Sequence changes in an antibody Fv directed at Machinavirus ParB

Target, chromosome partitioning protein ParB (possibly a single domain): MGTYREGPESTVTHRSHDYSVDALLDIAERHSLVQIPVSRIEWILNETTLDDERVKNADTDYPIIVLHEGSLYIVLDGAHRLAKAVAEGRDTIAAKILVPANLPKPVR

Starting Fv: VH: QVQLVQSGAEVRKPGASVKVSCKASGDNFRKIAISWVRQAPGQGLEWMGSIFILYKMRAYAQKFQGRVTITADESTSTAYMELSSLRSEDTAIYYCARADDLDYRIDSWGKGTLVTVSS VL: DIQMTQSPSTLSASIGDRVTITCRASEGIEDYLAWYQQKPGKAPKLLIYKASNLESGAPSRFSGSGSGTDFTLTISSLQPDDFATYYCQQYYSPRFTFGGGTKLEIK

Predicted complex (target, then binder):
């Protein structure tokens, strides 16, 4: 299962640093595809502003990218895909799991 | 030893809001999470939400989503919980509780703040 | 949210008894399960974390077991100080949930 690429200029902010989504996707290509329980990661949606149309059109066949830091699983890419999986009542979602040492050099 | 000092008891009418504070003493406020748990008279513990301070992220119980707002002020090491559109069934003791940064288990509790909502 | 079903809701027991309280999760939570003790008019106090680890300062007569969905708190020989309400709580998800509580009363 390959990763989804939305566009070359996307970034995600984590702990005051911005990371290129393309760089995250490149790193994630080397990681195993796993299934993560939705209950472990859905909490992030409380803090994520989501576009309803993008949720509706999201393709959950593409794995999300998740950072495992401490005891938390934090979505780095694929919040709209996660929201769709939650709305569909799915128990698990396909993901690639990174740890802090895997993070690329931030762009800012 | 972490100590959690909560603001004093509050009385409110239905439809009002209440804001409870929780000042944490001890090391490294930035690395902990603060959880808010309430207990109505004669009832069990009910988790309302948490703030993960380092990440500036919050989790809320679905029951309270839209009515509860949890914030923190790092400069004063104080967390806040605000509950809006109060009803009589919101009468409860409201606890703040500290969770450590490793697995975020709750390991310390404040003494609680009684909030009474009466007509 | 993950539902935590605790049983029994009330338990009557005598000093010296072995007491067992159970907690069931609606889905697998691995071992991310805590037990709390609460006495009337007081805040809860952590007894057990990660299903089986005794919190520093908690009496050794308390033990916890289980993983996945089924968990047990055991008091090996009940003491007067143990009459309280006990709650389980999952922290597998950052959306924490508590069990309904077990009130342990003197028989």
């Amino acid at each position: 299962m390959g990763t989804y690429r939305e566009g070359p200029e996307s970034t995600v902010t984590h702990r005051s640093h911005d990371y290129s989504v393309d760089a995250l996707l490149d790193i994630a290509e080397r990681h195993s595809l796993v299934q993560i329980p939705v209950s472990r990661i859905e909490w992030i949606l409380n803090e994520t502003t989501l576009d309803d149309e993008r949720v509706k059109n999201a393709d959950t066949d593409y794995p999300i990218i998740v950072l495992h830091e401490g005891s938390l699983y934090i979505v780095l890419d694929g919040a709209h895909r996660l929201a769709k999986a939650v709305a569909e009542g799915r128990d698990t979602i396909a993901a690639k799991i990174l740890v802090p040492a895997n993070l690329p050099k931030p762009v800012r | 030893q972490v100590q959690l000092v909560q603001s004093g008891a509050e009385v409110r009418k239905p439809g009002a809001s209440v804001k409870v504070s929780c000042k944490a003493s001890g090391d490294n406020f930035r690395k902990i999470a603060i959880s808010w748990v309430r207990q109505a008279p004669g009832q069990g513990l009910e988790w309302m939400g948490s703030i993960f301070i380092l990440y500036k992220m919050r989790a809320y119980a679905q029951k309270f989503q839209g009515r509860v707002t949890i914030t923190a002020d790092e400069s004063t090491s104080t967390a806040y919980m605000e509950l809006s559109s109060l009803r009589s069934e919101d009468t409860a003791i409201y606890y703040c509780a500290r969770a450590d940064d490793l697995d975020y288990r709750i390991d310390s509790w404040g003494k609680g703040t009684l909030v009474t909502v009466s007509s | 949210d993950i539902q935590m079903t605790q049983s029994p809701s009330t338990l009557s027991a005598s000093i010296g008894d072995r007491v067992t309280i159970t907690c069931r999760a609606s889905e697998g939570i691995e071992d991310y399960l805590a037990w709390y003790q609460q006495k009337p008019g007081k805040a809860p106090k952590l007894l057990i974390y990660k299903a089986s680890n005794l919190e520093s300062g908690a009496p050794s007569r308390f033990s916890g077991s289980g993983s996945g969905t089924d968990f047990t708190l055991t008091i090996s020989s009940l003491q007067p100080d143990d009459f309280a309400t006990y709650y389980c709580q999952q922290y597998y998800s950052p959306r924490f949930t508590f069990g309904g509580g077990t009130k342990l009363e003197i028989k």

The site on ParB comprised helical residues Ser39, Arg40, Glu42, Trp43, Ile44, Asn46 and Glu47, strand residues including His14, Glu69, Leu72 and Ile74, and loop residues Arg15, Gly70 and Ser71. Antibody residues are marked VH or VL and numbered sequentially along each chain; unmarked residues belong to ParB. All structures and outcomes were computed, and none was measured experimentally. Each variant was compared with the parent sequence, the best design up to that point.

(1) VH Leu102→Phe + VL Pro94→Trp altered both CDR3 loops. The VH leucine had hydrogen-bonded to Ser71 through its backbone, and the VL proline had rested against Trp43. The pair was predicted to destabilize the complex severely. No reliable binding arrangement emerged. The larger rings may have crowded the interface, but neither change was tested alone.

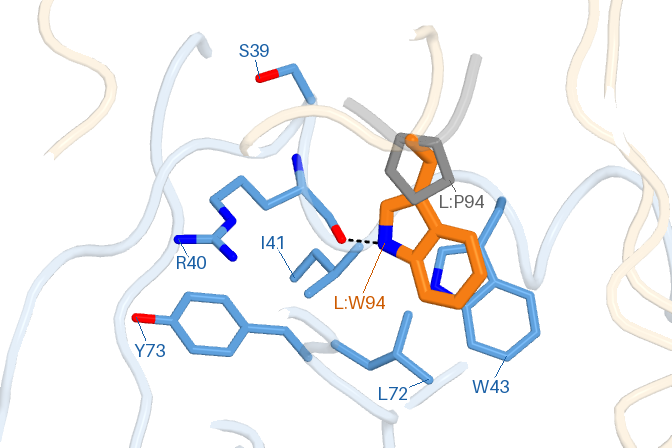
VL Pro94→Trp near ParB Arg40, Trp43 and Leu72, with the old side chain gray, the new one orange and target residues blue. Throughout, dashed lines are the polar contacts of just the one model drawn; the text counts only contacts that most of the models share.

(2) VH Phe52→Val + VH Met57→Ala shortened two CDR-H2 side chains, the first of which had touched Trp43 and Leu72, and the second Trp43 and Ile44. This variant was predicted to bind worse. Its position on ParB was uncertain, so no new contacts could be assigned. The smaller residues plausibly left the hydrophobic patch around Trp43 poorly covered.

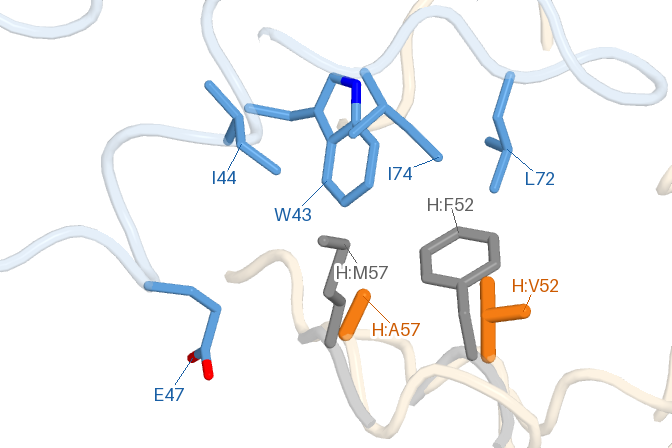
VH Phe52→Val + VH Met57→Ala, laid onto the parent's pose, with ParB Trp43, Ile44 and Leu72.

(3) VH Tyr55→Arg replaced a CDR-H2 ring that had lain against His14, Arg15, Glu69, Leu72 and Ile74. Predicted affinity increased, and the change was carried forward. The arginine kept the Leu72 contact and formed a salt bridge with Glu69, while VH Asp101 paired with Arg15. These charge pairs probably outweighed the reduced packing and the arginine's proximity to the likewise positive Arg15.

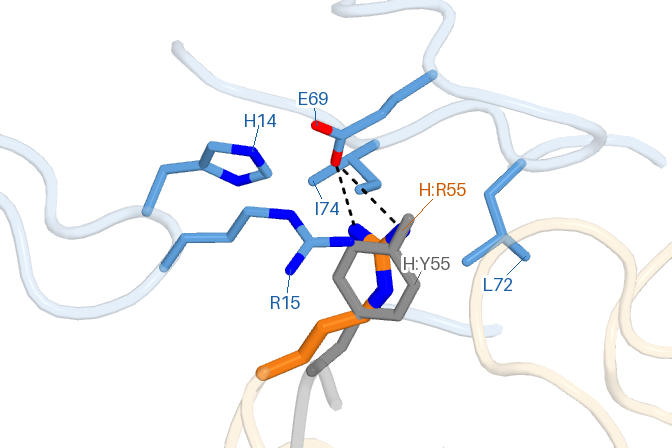
VH Tyr55→Arg among ParB His14, Arg15, Glu69, Leu72 and Ile74.

(4) VH Asp103→Ser removed a CDR-H3 carboxylate from a position that only grazed Ser71. The calculation disfavored it. The serine made equally little contact, and VL Arg95 gained a salt bridge with Glu42, so the contacts did not explain the result.

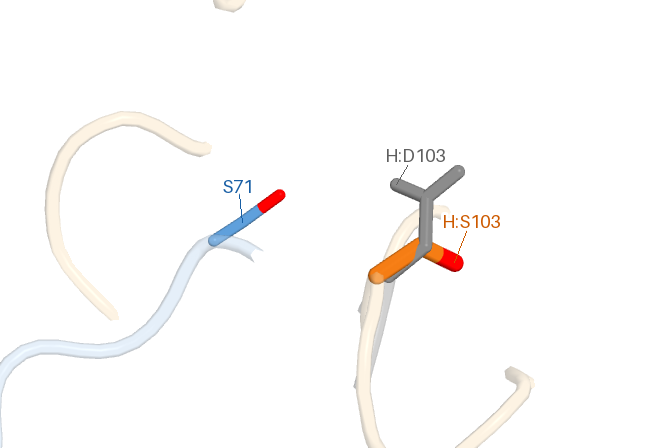
VH Asp103→Ser beside ParB Ser71.

(5) VH Tyr104→Leu exchanged a CDR-H3 residue that had touched Ser71 and Leu72 and hydrogen-bonded to the Ser71 backbone. Predicted affinity was essentially unchanged, and the parent sequence was kept. Leucine preserved the packing without that bond, while the backbone of VH Leu102 gained a bond to Ser71. A nonpolar side chain thus seemed sufficient here.

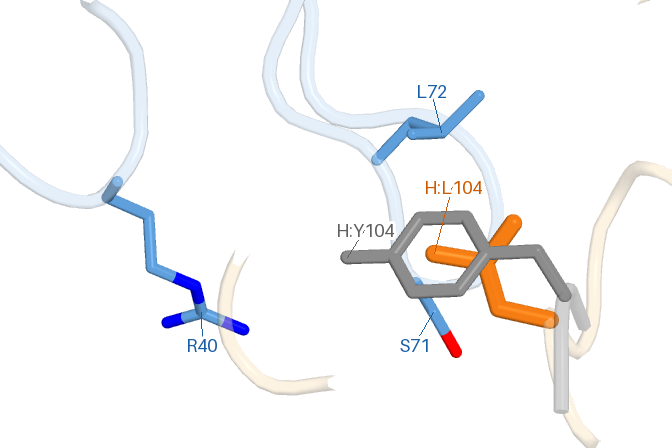
VH Tyr104→Leu with ParB Arg40, Ser71 and Leu72.

(6) VL Tyr92→Pro affected a CDR-L3 residue that had lain along Arg40 and bonded to it through the backbone. The change was predicted to diminish binding. Proline still touched Arg40, but that hydrogen bond disappeared, as did backbone bonds from VH Tyr60 to Asn46 and VH Leu102 to Ser71. Its constrained backbone may have reshaped the loop and disturbed the wider fit.

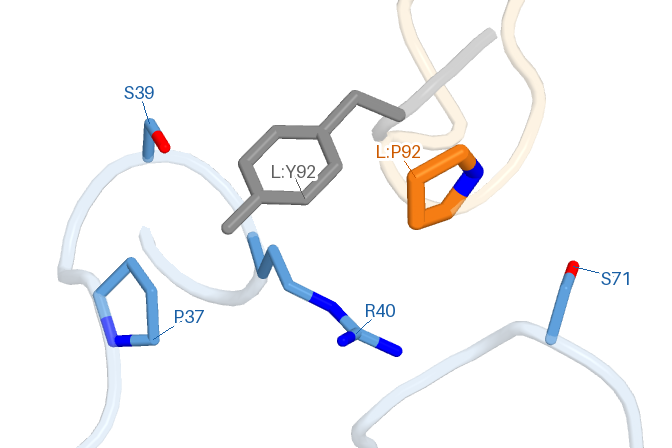
VL Tyr92→Pro near ParB Pro37, Ser39 and Arg40.

(7) VH Tyr104→Leu + VH Ile106→Phe + VL Tyr32→Asn combined CDR-H3 and CDR-L1 changes. The VH tyrosine had contacted Ser71 and Leu72, the isoleucine had no persistent target contact, and the VL tyrosine had packed against and hydrogen-bonded to Arg40. The combination was predicted to stabilize the complex, and all three changes entered the parent sequence. VH Leu104 maintained the packing, VH Phe106 stayed clear of ParB, and VL Asn32 scarcely reached Arg40, which now formed a salt bridge with VL Glu30. The smaller asparagine may have made room for this pairing. Because the leucine alone had been neutral, the gain probably required at least one of the other changes.

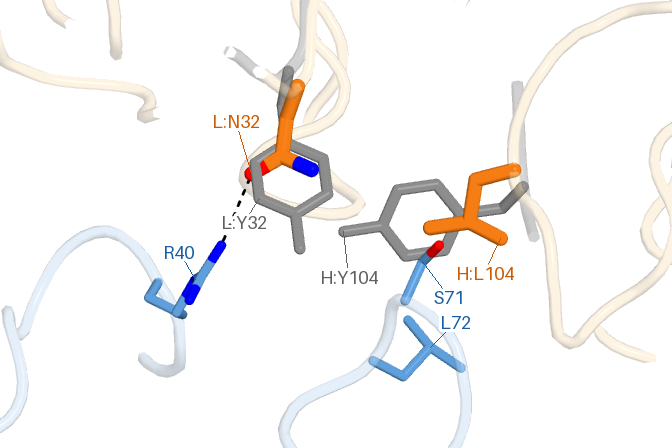
VH Tyr104→Leu + VL Tyr32→Asn with ParB Arg40, Ser71 and Leu72.

(8) VH Met57→Lys introduced a charge where methionine had leaned on Trp43. Predicted affinity decreased. Lysine touched both Trp43 and Ile44, so lost contact was not the cause. Placing its amino group near a hydrophobic surface may have been costly in this parent sequence.

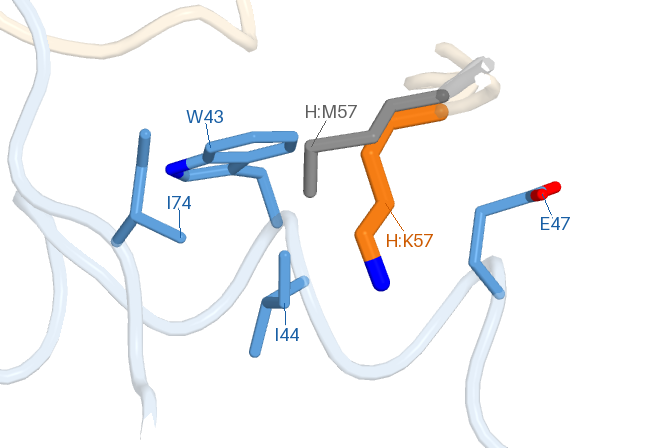
VH Met57→Lys near ParB Trp43, Ile44, Glu47 and Ile74.

(9) VH Arg55→Tyr + VL Tyr92→Glu replaced the arginine that had paired with Glu69 and touched Leu72, along with the tyrosine lying against Arg40. The variant was predicted to bind much worse. VH Tyr55 contacted His14, Leu72 and Ile74 and hydrogen-bonded to Glu69. VL Glu92 formed a salt bridge with Arg40, but VL Glu30 lost its own, and backbone bonds to Asn46 and Ser71 were also lost. The new glutamate may merely have displaced an existing partner, although the two changes could not be separated.

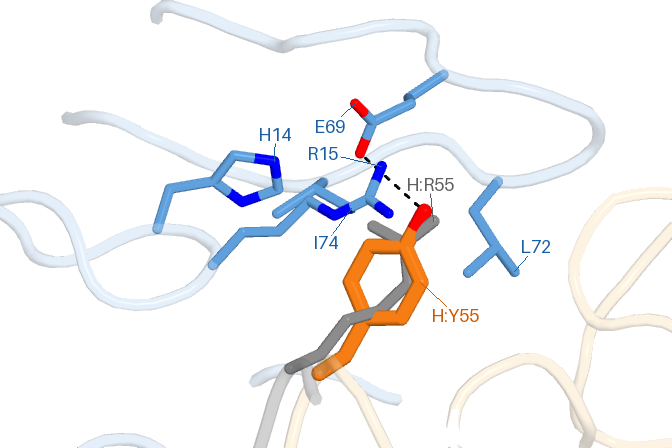
VH Arg55→Tyr among ParB His14, Arg15, Glu69, Leu72 and Ile74.

(10) VH Arg55→Tyr + VH Lys56→Asp replaced the same Glu69-bound arginine and an adjacent lysine with no lasting target contact. The calculation strongly favored this pair, which was carried forward. The tyrosine lay against His14, Arg15, Glu69, Leu72 and Ile74 and bonded to the Glu69 backbone, while VH Phe52 and VH Ala59 regained contact with Trp43. VH Asp56 made no steady contact. Since tyrosine had trailed arginine in variant 3, when the lysine was present, the aspartate probably mattered, perhaps by adjusting the loop's shape or lowering its positive charge near Arg15.

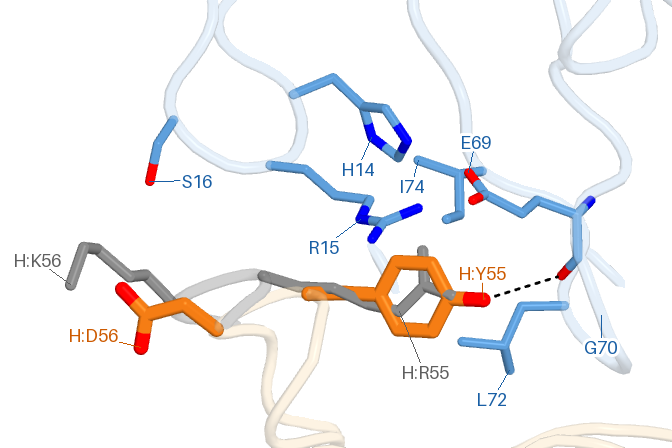
VH Arg55→Tyr + VH Lys56→Asp near ParB His14, Arg15, Glu69, Leu72 and Ile74.

(11) VH Ala59→Thr + VL Ser93→Ile + VL Arg95→Ser altered residues facing the helix. The alanine and arginine had touched Trp43, and the serine had hydrogen-bonded to the Ser39 backbone. Predicted affinity decreased sharply. The Fv shifted on ParB: VH Thr59 only brushed Glu47, VL Ile93 met Arg40 and Trp43, and VL Ser95 had no stable contact. VH Phe52 also left Trp43, suggesting that the changes jointly disrupted the fit around this tryptophan.

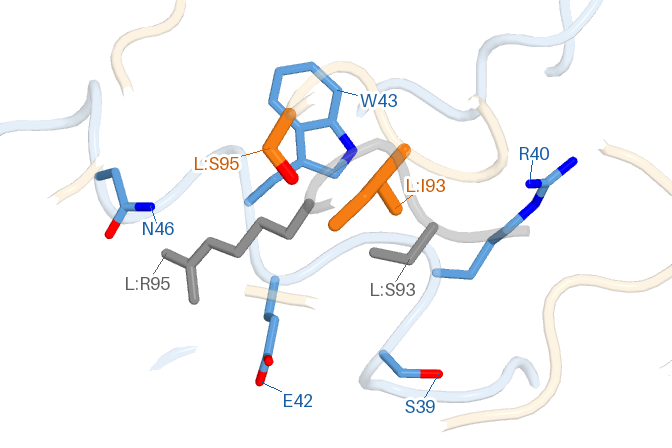
VL Ser93→Ile + VL Arg95→Ser with ParB Ser39, Arg40, Glu42 and Trp43.

(12) VH Tyr55→Pro + VH Met57→Leu + VH Leu102→Met replaced, respectively, the ring spanning His14, Arg15, Glu69, Leu72 and Ile74, a residue touching Trp43, Ile44 and Ile74, and one whose backbone bonded to Ser71. Together they were predicted to diminish binding. VH Leu57 and VH Met102 retained their predecessors' contacts, the latter adding Gly70, whereas VH Pro55 only skimmed His14 and Arg15. Loss of the tyrosine was the likeliest cause, though it was not isolated.

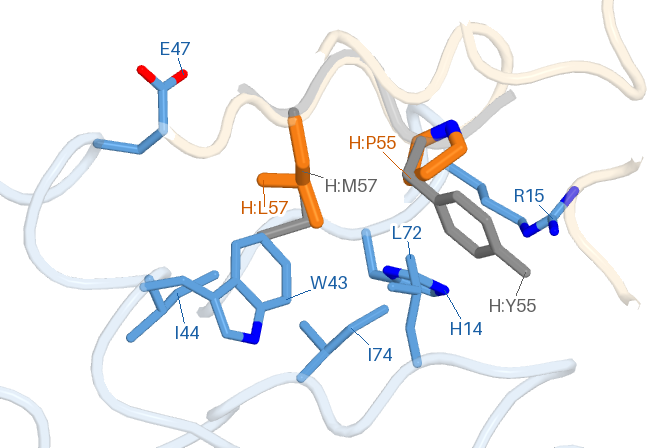
VH Tyr55→Pro + VH Met57→Leu with ParB His14, Arg15, Trp43, Ile44 and Ile74.

(13) VH Met57→Lys was tested again, now with the methionine touching Trp43, Ile44 and Ile74. This time predicted binding was about the same, and the change was not retained. Lysine kept Trp43 and Ile44 but lost Ile74. The neighboring VH Asp56, absent from variant 8, may have offset the added charge.

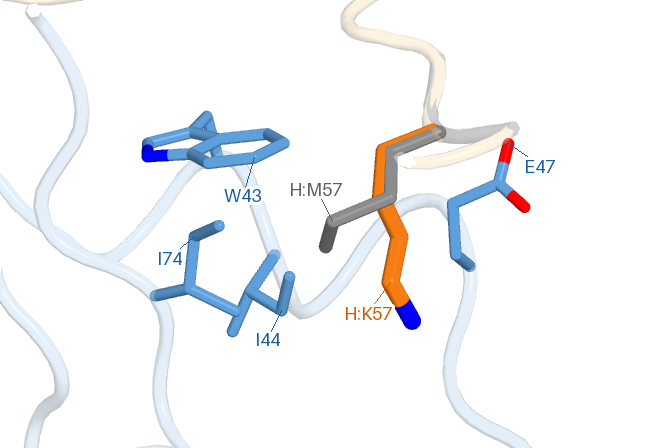
VH Met57→Lys beside ParB Trp43, Ile44, Glu47 and Ile74.

(14) VH Tyr55→Asn put a small amide in place of the ring that had covered His14, Arg15, Glu69, Leu72 and Ile74. It was predicted to destabilize the complex. Asparagine bonded to both the backbone and side chain of Glu69 and touched Leu72 and Ile74, but missed His14 and Arg15. The added hydrogen bonding apparently could not replace the reach of a large side chain.

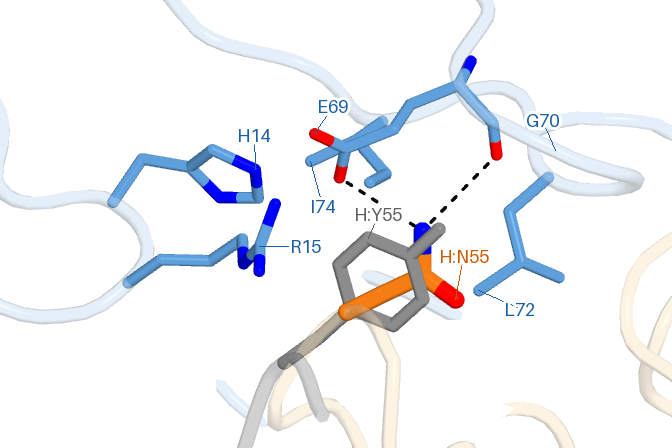
VH Tyr55→Asn among ParB His14, Arg15, Glu69, Leu72 and Ile74.

(15) In VH Met57→Leu + VH Asp103→Ser + VL Asn32→Tyr, the methionine had touched Trp43, Ile44 and Ile74, the aspartate's backbone had bonded to Ser71, and the asparagine had grazed Arg40. The calculation showed no clear preference, so the parent sequence stood. VH Leu57 reproduced the hydrophobic contacts, while VH Ser103 and VL Tyr32 hardly engaged Ser71 and Arg40, respectively. Each change may have been tolerated here, or their effects may have cancelled.

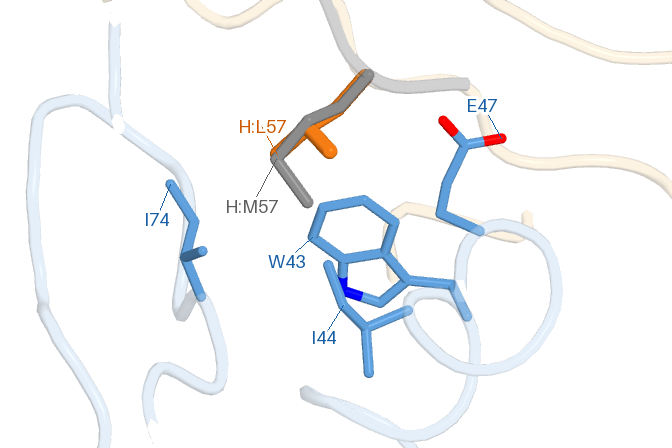
VH Met57→Leu with ParB Trp43, Ile44, Glu47 and Ile74.

The best design overall was variant 10, which differed from the start by VH Lys56→Asp + VH Tyr104→Leu + VH Ile106→Phe + VL Tyr32→Asn. It was predicted to bind far better than the starting Fv, with a confidently modelled interface.

Final Fv: VH: QVQLVQSGAEVRKPGASVKVSCKASGDNFRKIAISWVRQAPGQGLEWMGSIFILYDMRAYAQKFQGRVTITADESTSTAYMELSSLRSEDTAIYYCARADDLDLRFDSWGKGTLVTVSS VL: DIQMTQSPSTLSASIGDRVTITCRASEGIEDNLAWYQQKPGKAPKLLIYKASNLESGAPSRFSGSGSGTDFTLTISSLQPDDFATYYCQQYYSPRFTFGGGTKLEIK

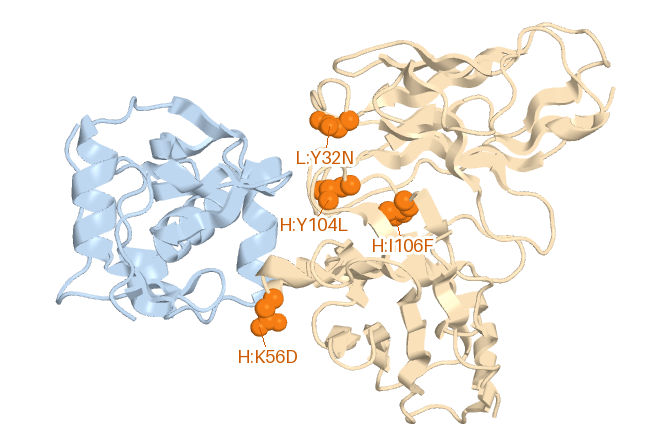
The final complex, with ParB pale blue, the Fv pale orange and side chains differing from the start as orange spheres.

The predictions favored close coverage of Trp43 and its hydrophobic neighbors by VH Phe52, VH Met57, VH Ala59, VL Pro94 and VL Arg95. VH position 57 appeared to suit methionine or leucine, with lysine at best neutral. VH position 55 called for a large side chain facing Glu69 and Leu72, best supplied by tyrosine next to VH Asp56. CDR-H3 held Ser71 mainly through its backbone, with leucine sufficient at VH position 104. Around this core, the favored design kept VH Arg58 paired with Glu47, VH Tyr60 and VH Gln65 at Asn46, VL Glu27 and VL Ser93 at Ser39, and VL Tyr92 against Arg40.

The calculations argued against proline at VL position 92, asparagine at VH position 55, and VH Asp103→Ser on its own. They also disfavored shrinking VH positions 52 and 57 together, enlarging VH position 102 and VL position 94 together, and the variants carrying VH Pro55, VL Glu92 or the combined changes facing the helix. A new salt bridge or hydrogen bond did not by itself ensure better predicted binding.